The target is a bacterial Cupin 2 conserved barrel domain-containing protein.

Target sequence: MPSSTKPVPLSRAVTAIDVLRRHFECQIAIEADTDPMLSRELAGVLESLGAVDYRDGFLQPGAHPVARQFADPPHSADGTVVDALAAFLPLGEALPWRYGYTPRPDLPGLESRMAWAELVGPEAPFHSDRVCLGLTFIGPRVRYPEHAHPAVEVYFVLSGTALWTADGVTHPRPPGSFILHPSNVVHVMETRDEPLLAAYTWSGDVRSPSVYTP

Starting minibinder sequence: MSLEELLRELGKTEDKERRKELREEIREELGGDPAKYIKAATIVADLDLDDKEIKIVQENLVAAMRGEEDEEE

In silico complex, binder last:
Amino acid sequence: MPSSTKPVPLSRAVTAIDVLRRHFECQIAIEADTDPMLSRELAGVLESLGAVDYRDGFLQPGAHPVARQFADPPHSADGTVVDALAAFLPLGEALPWRYGYTPRPDLPGLESRMAWAELVGPEAPFHSDRVCLGLTFIGPRVRYPEHAHPAVEVYFVLSGTALWTADGVTHPRPPGSFILHPSNVVHVMETRDEPLLAAYTWSGDVRSPSVYTP
Amino acid sequence: MSLEELLRELGKTEDKERRKELREEIREELGGDPAKYIKAATIVADLDLDDKEIKIVQENLVAAMRGEEDEEE
């Protein structure tokens, strides 16, 4: 029996969230002078995460095919984020993976190859009106097309070096990278041979959905 | 000891010296490849450990991978 068929207590997700919070704290310390916008955003995220009531309960799995892809350990990994991967990968199929867009007929199959699993947020297992936190998974050779949202977003890359585009500028971003997307910035993520796994946070307007843009 | 037996004892022991010995044995078996430690972490859910014990195993797997001493808490 796969371990994912056993109920996974929410306390396991809290442990994984705490690993991310430590990384955010370290990033603030490293970037205080060189990226003050990112540092301020992460500080606000940490404050909001500290106000969450981390209730007892069990993770509720989503019915999304990403869950099985996520459960496979990567063939290679970056030592600087191994703690986050070690905490999240065993949660695997228990995480609430979903695809939140209306499927696009011009991009058939996209909806089955990427998803996110939100742990903190307005509709998440850990409720917050101020912050969202979760994981994004994008399978190999997938282009997550132009999208935008009012929330300010930070990504923390856990696995895979994908191509990240914002404001028309594209960079490969390896594991350990932090990426800040200001409110309403149009952005794209594109994987090559490696899938992408990243943690994300939303702040500001956390309720307006992400939308594909023309 | 098998990897499962090492990980189970790693989660159960409160003895710092035994914990250090277990990290050394795990490092000897798995080497320095982070991917092997992540694979080991996926086994932990099957080891009949509670949440605190799982956290201890996860932390000590990372320490073993990196060659670190006991973590301060």

All structures and binding outcomes here are computed predictions, not measurements.

## Variant 1: P34A and I38V

The predicted binding outcome for P34A with I38V, compared with the starting design, is a large loss. Both positions lie in binder helix 3, where P34 rests against target A77 and G79, and I38 against target P74, V82 and L85. With the smaller side chains, the binder cannot be placed reliably. Reduced nonpolar contact is a plausible cause, though either replacement could be responsible. The starting design remains the current lead.

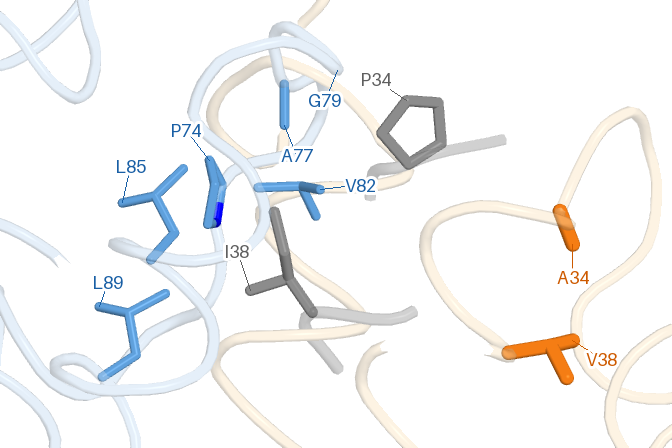
P34A and I38V laid onto the earlier pose near target P74, A77, G79, V82 and L85, with old side chains gray, new ones orange and target residues blue. In every panel, a dashed line is a polar contact in that particular model; the text goes by what most predictions agree on, which may be fewer bonds.

## Variant 2: P34V and R66L

P34V with R66L vs. the current lead: much weaker predicted binding. In the lead, R66 of binder helix 4 donates a hydrogen bond to the backbone of target G79, a loop residue that binder P34 also touches. A leucine side chain cannot make that bond, and valine lacks proline's rigid ring. No dependable complex emerges, perhaps because the hold on this loop is disturbed. Neither replacement is kept.

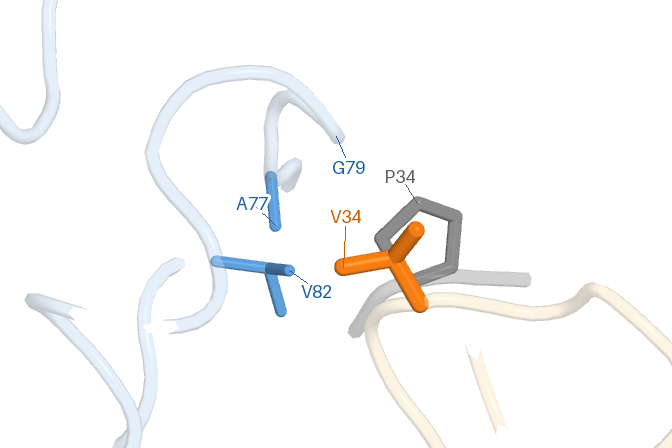
P34V beside target A77, G79 and V82.

## Variant 3: A45G and M65Y

If A45G and M65Y are made, binding to the target is predicted to be much better. In binder helix 4, M65 touches target V82, whereas Y65 reaches both V82 and G79. Its neighbour, binder R66, trades its hydrogen bond to the target G79 backbone for a salt bridge with target D83. Position 45, in binder helix 3, makes no persistent contact as either alanine or glycine.

The broad aromatic ring may cover this part of the target better than a flexible methionine, but a contribution from A45G cannot be excluded. Both replacements pass into the current lead.

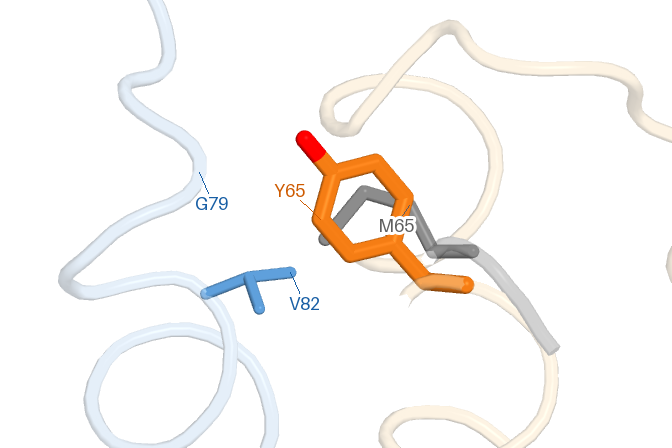
M65Y beside target G79 and V82.

## Variant 4: V62S and Y65Q

Where V62S and Y65Q are made, this binder's predicted affinity drops sharply. In helix 4 of the lead, V62 lies against target D83, and Y65 covers target G79 and V82. The variant has no convincing bound position. Serine and glutamine are more polar and probably shield this patch less well than valine and an aromatic ring. The current lead stands.

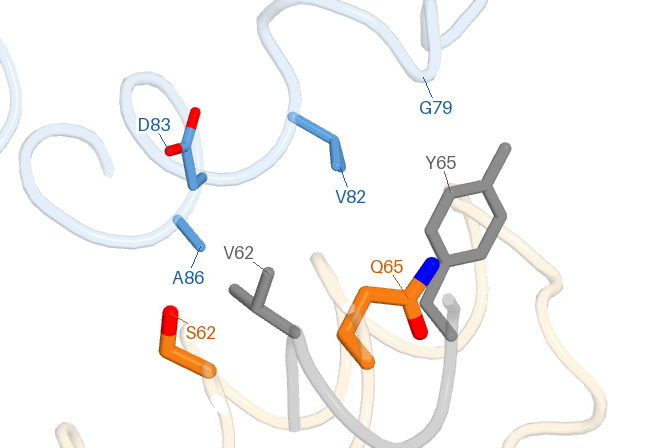
V62S and Y65Q near target G79, V82, D83 and A86.

## Variant 5: A35K and I54V

The modelled binding outcome for A35K with I54V, set against the current lead, is a gain. In binder helix 3, A35 only grazes target A77, while the longer K35 lies against target H75. In helix 4, V54 keeps the contact that isoleucine makes with target R12.

The binder also shifts on the target. Its Y37 gains contact with target A77 and a hydrogen bond to the target V82 backbone. Binder P34 exchanges target G79 for S76, and binder I38 leaves target V82 and L85. The benefit may come from this new seating as a whole, and it cannot be assigned to one replacement. Both are carried forward in the current lead.

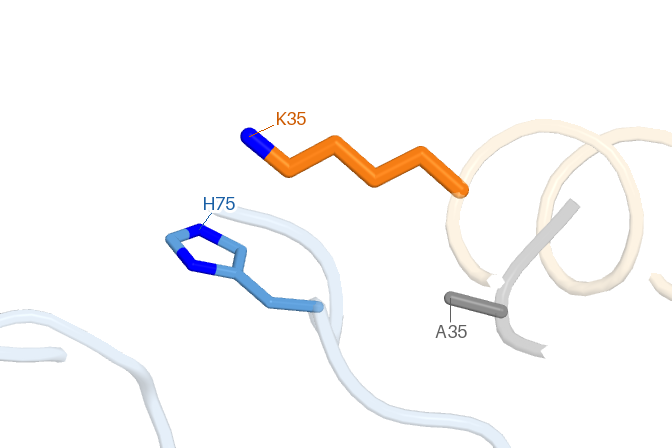
A35K beside target H75, with the old binder laid onto the new pose.

## Variant 6: V62L and Y65H

V62L with Y65H vs. the current lead: far weaker in the prediction. Binder Y65 now sits against target A77 and V82 and hydrogen-bonds to the A77 backbone, while binder V62 touches target V82 and D83. Histidine is aromatic but may be too short to make the same bond, and leucine may crowd the space that valine fills. With no trustworthy pose, both ideas remain inferences. The pair is dropped.

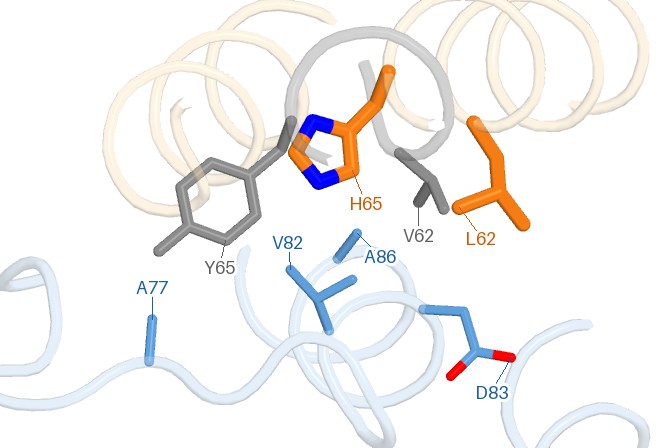
V62L and Y65H near target A77, V82, D83 and A86.

## Variant 7: K35F and V54S

If K35F and V54S are made, binding is expected to be much poorer. The lead sets K35 against target H75 and V54 against target R12, and the variant finds no reliable placement. A rigid phenyl ring may fit the target loop less readily than lysine, while serine offers little nonpolar surface to the arginine side chain. The current lead keeps K35 and V54.

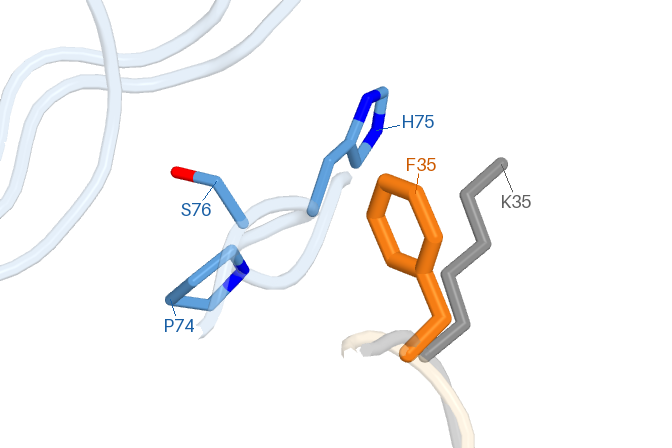
K35F laid onto the earlier pose near target P74, H75 and S76.

## Variant 8: P34L and I38L

Where P34L and I38L are made, computed affinity falls steeply. Binder L34 touches target S76 and A77, just as proline does. Binder L38 keeps target L89 but exchanges P74 and A77 for P73 and L85. Binder A41 gains target A86, yet binder Y37, Q58 and V62 lose their packing against target A77, A86 and V82, respectively.

Both replacements are nonpolar, so the result suggests that side-chain shape matters here, with effects that spread to helix 4. Neither is retained.

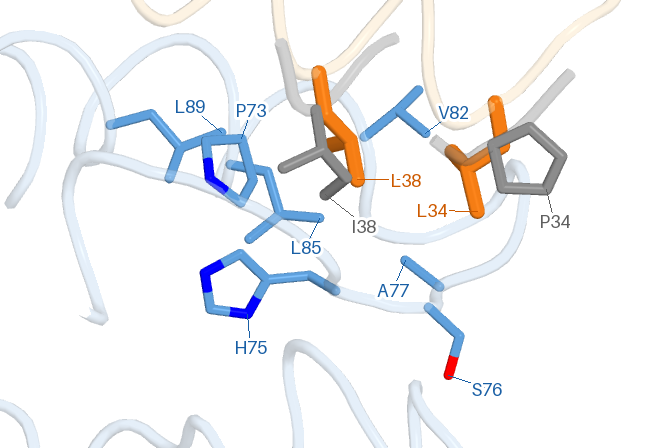
P34L and I38L among target P73, S76, A77, L85 and L89.

## Variant 9: P34L and Q58I

The predicted outcome for P34L with Q58I, relative to the current lead, is a large loss of binding. This time binder L34 leaves target S76 and meets A77, D78 and V82. In binder helix 4, I58 still touches target A86 but cannot reproduce glutamine's hydrogen bond to its backbone. Binder Y37 loses its hold on target A77 and V82, including its hydrogen bond.

New contacts from binder A41, T42 and K55 to target A86, L89 and T15, respectively, apparently do not compensate. The lead is unchanged.

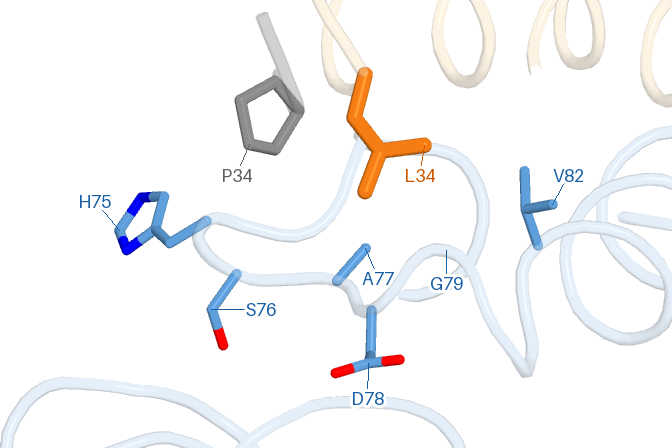
P34L near target S76, A77, D78 and V82.

## Variant 10: I38R and D51I

I38R with D51I vs. the current lead: much weaker modelled binding. In the lead, I38 occupies a nonpolar patch formed by target P74, A77 and L89. D51, in binder helix 4, hydrogen-bonds to target S11 and forms a salt bridge with target R12.

The variant adopts a different pose. Its R38 hydrogen-bonds to target H23 and Q27 and touches C26, I30 and T80, while its I51 lies among target T161, A162, L163, P172 and R192. Adding charge at a nonpolar patch while removing a charge pair probably disfavors the original arrangement. The variant is set aside.

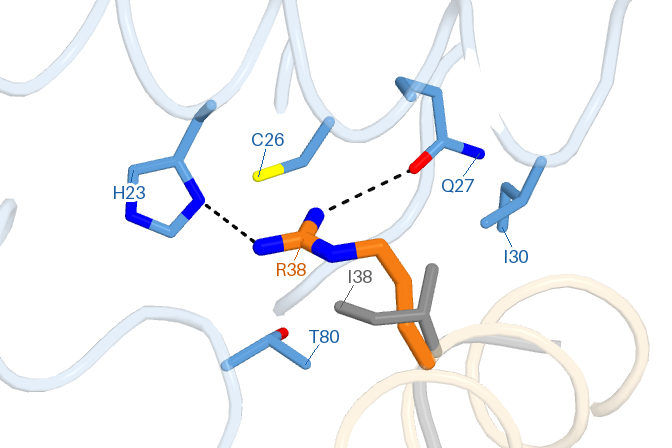
I38R near target H23, C26, Q27, I30 and T80, with the old binder laid onto the new pose.

## Variant 11: Y37K and R66H

If Y37K and R66H are made, predicted binding is far poorer. Binder Y37 spans target A77 and V82 and bonds to the V82 backbone. In the current lead, R66 touches target V82, bonds to the G79 backbone and pairs with D83. Lysine lacks tyrosine's ring, and histidine is shorter than arginine and mostly uncharged, which may explain why no credible complex appears. Both replacements are discarded.

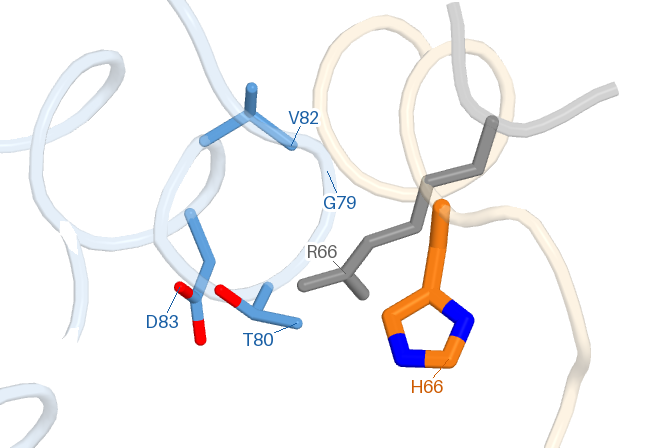
R66H laid onto the earlier pose near target G79, T80, V82 and D83.

## Variant 12: A41M and Y65L

Where A41M and Y65L are made, expected affinity declines greatly. A41, in binder helix 3, sits against target L89, where methionine may be too bulky. Leucine at binder position 65 lacks both the ring that covers target A77 and V82 and the hydroxyl available to the A77 backbone. The binder's placement is too uncertain to check either explanation, and the current lead stays.

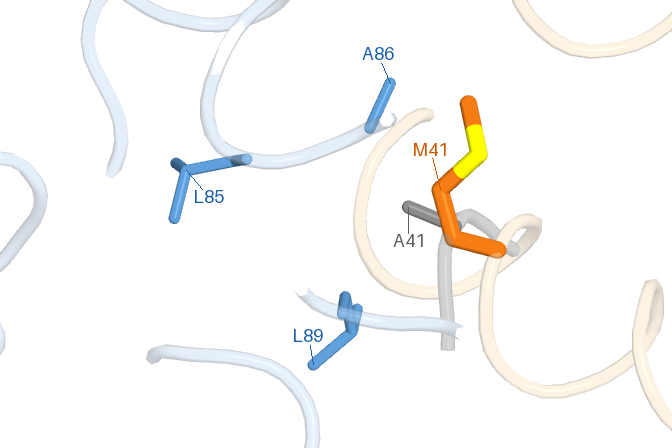
A41M beside target L85, A86 and L89.

## Variant 13: L49M and K55L

The computed binding outcome for L49M with K55L, against the current lead, is a large loss. L49, in a binder loop, hydrogen-bonds through its backbone to target R12, whereas M49 has no lasting contact. In helix 4, L55 gains contact with target R12 and T15, where K55 has no stable partner.

The pose shifts: binder K35 bonds to the target H75 backbone and binder I38 regains target V82 and L85. However, binder P34 loses target S76, and binder Y37 loses target A77 and its bond to V82. Methionine has the same backbone as leucine, so the missing R12 bond probably reflects repositioning. Neither replacement is adopted.

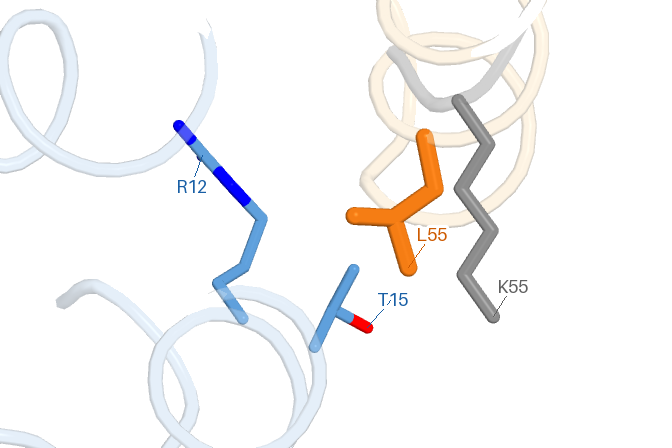
K55L beside target R12 and T15.

## Variant 14: P34Y and Y65V

P34Y with Y65V vs. the current lead: far weaker computed binding. Binder P34 and Y65 both meet the target loop at A77. Tyrosine may be too large for proline's place, and valine is short and cannot make the side-chain hydrogen bond. No well-defined pose results, and the lead is retained.

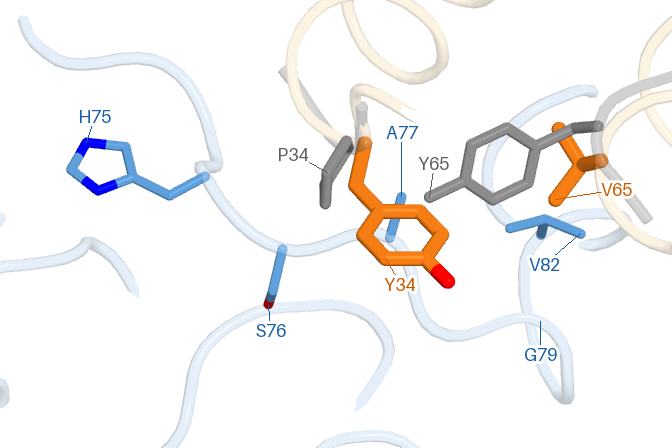
P34Y and Y65V laid onto the earlier pose near target S76, A77, G79 and V82.

## Variant 15: P34L and T42V

If P34L and T42V are made, binding is predicted to be much poorer. Binder L34 keeps target S76 and A77, and position 42 in helix 3 only brushes target L89 and P90, with valine also skimming A71. These local contacts do not explain the result. Elsewhere, binder Y37 and I38 lose contact with target A77, and binder Y65 loses its bond to that residue's backbone, suggesting a looser grip on the loop. The pair is not carried forward.

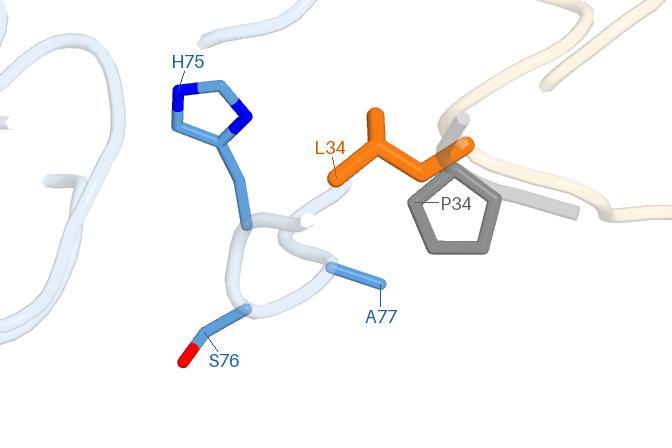
P34L beside target H75, S76 and A77.

## The resulting design

The best design overall is variant 5, which carries A35K, A45G, I54V and M65Y. It has a confidently modelled interface and is predicted to bind much better than the start.

Final sequence: MSLEELLRELGKTEDKERRKELREEIREELGGDPKKYIKAATIVGDLDLDDKEVKIVQENLVAAYRGEEDEEE

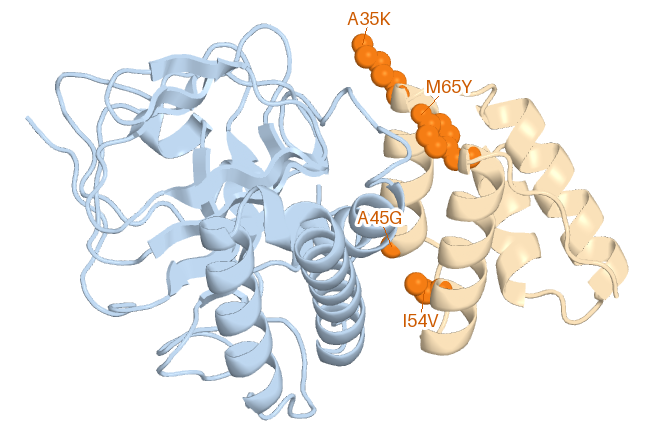
The whole final complex, with the target pale blue, the binder pale orange and side chains that differ from the start as orange spheres.

## What this target wants

The predictions favor a binder that grips the target's P74 to G79 loop and the helical surface from V82 to L89. Tyrosines at binder positions 37 and 65 suit this region, combining broad rings with hydrogen bonds to the target backbone. Binder Q58 and R66 add backbone bonds, and R66 complements target D83. Compact nonpolar residues, binder P34, I38, A41 and V62, fill in around them, while flexible K35 reaches target H75.

Near the target's N terminus, the favored design uses acidic side chains, with binder D48 facing target K6 and binder D51 facing S11 and R12. The binder's L49 backbone and nonpolar V54 also engage target R12.

The predictions disfavor variants that replace binder P34 or either tyrosine, reshape or charge I38, change V62, or remove the polar groups at 51, 58 and 66. Because every variant changes two positions, these warnings apply to the pairs tried and are less certain for single residues. Across them, new nonpolar contacts do not appear to make up for lost hydrogen bonds and a looser fit around target A77.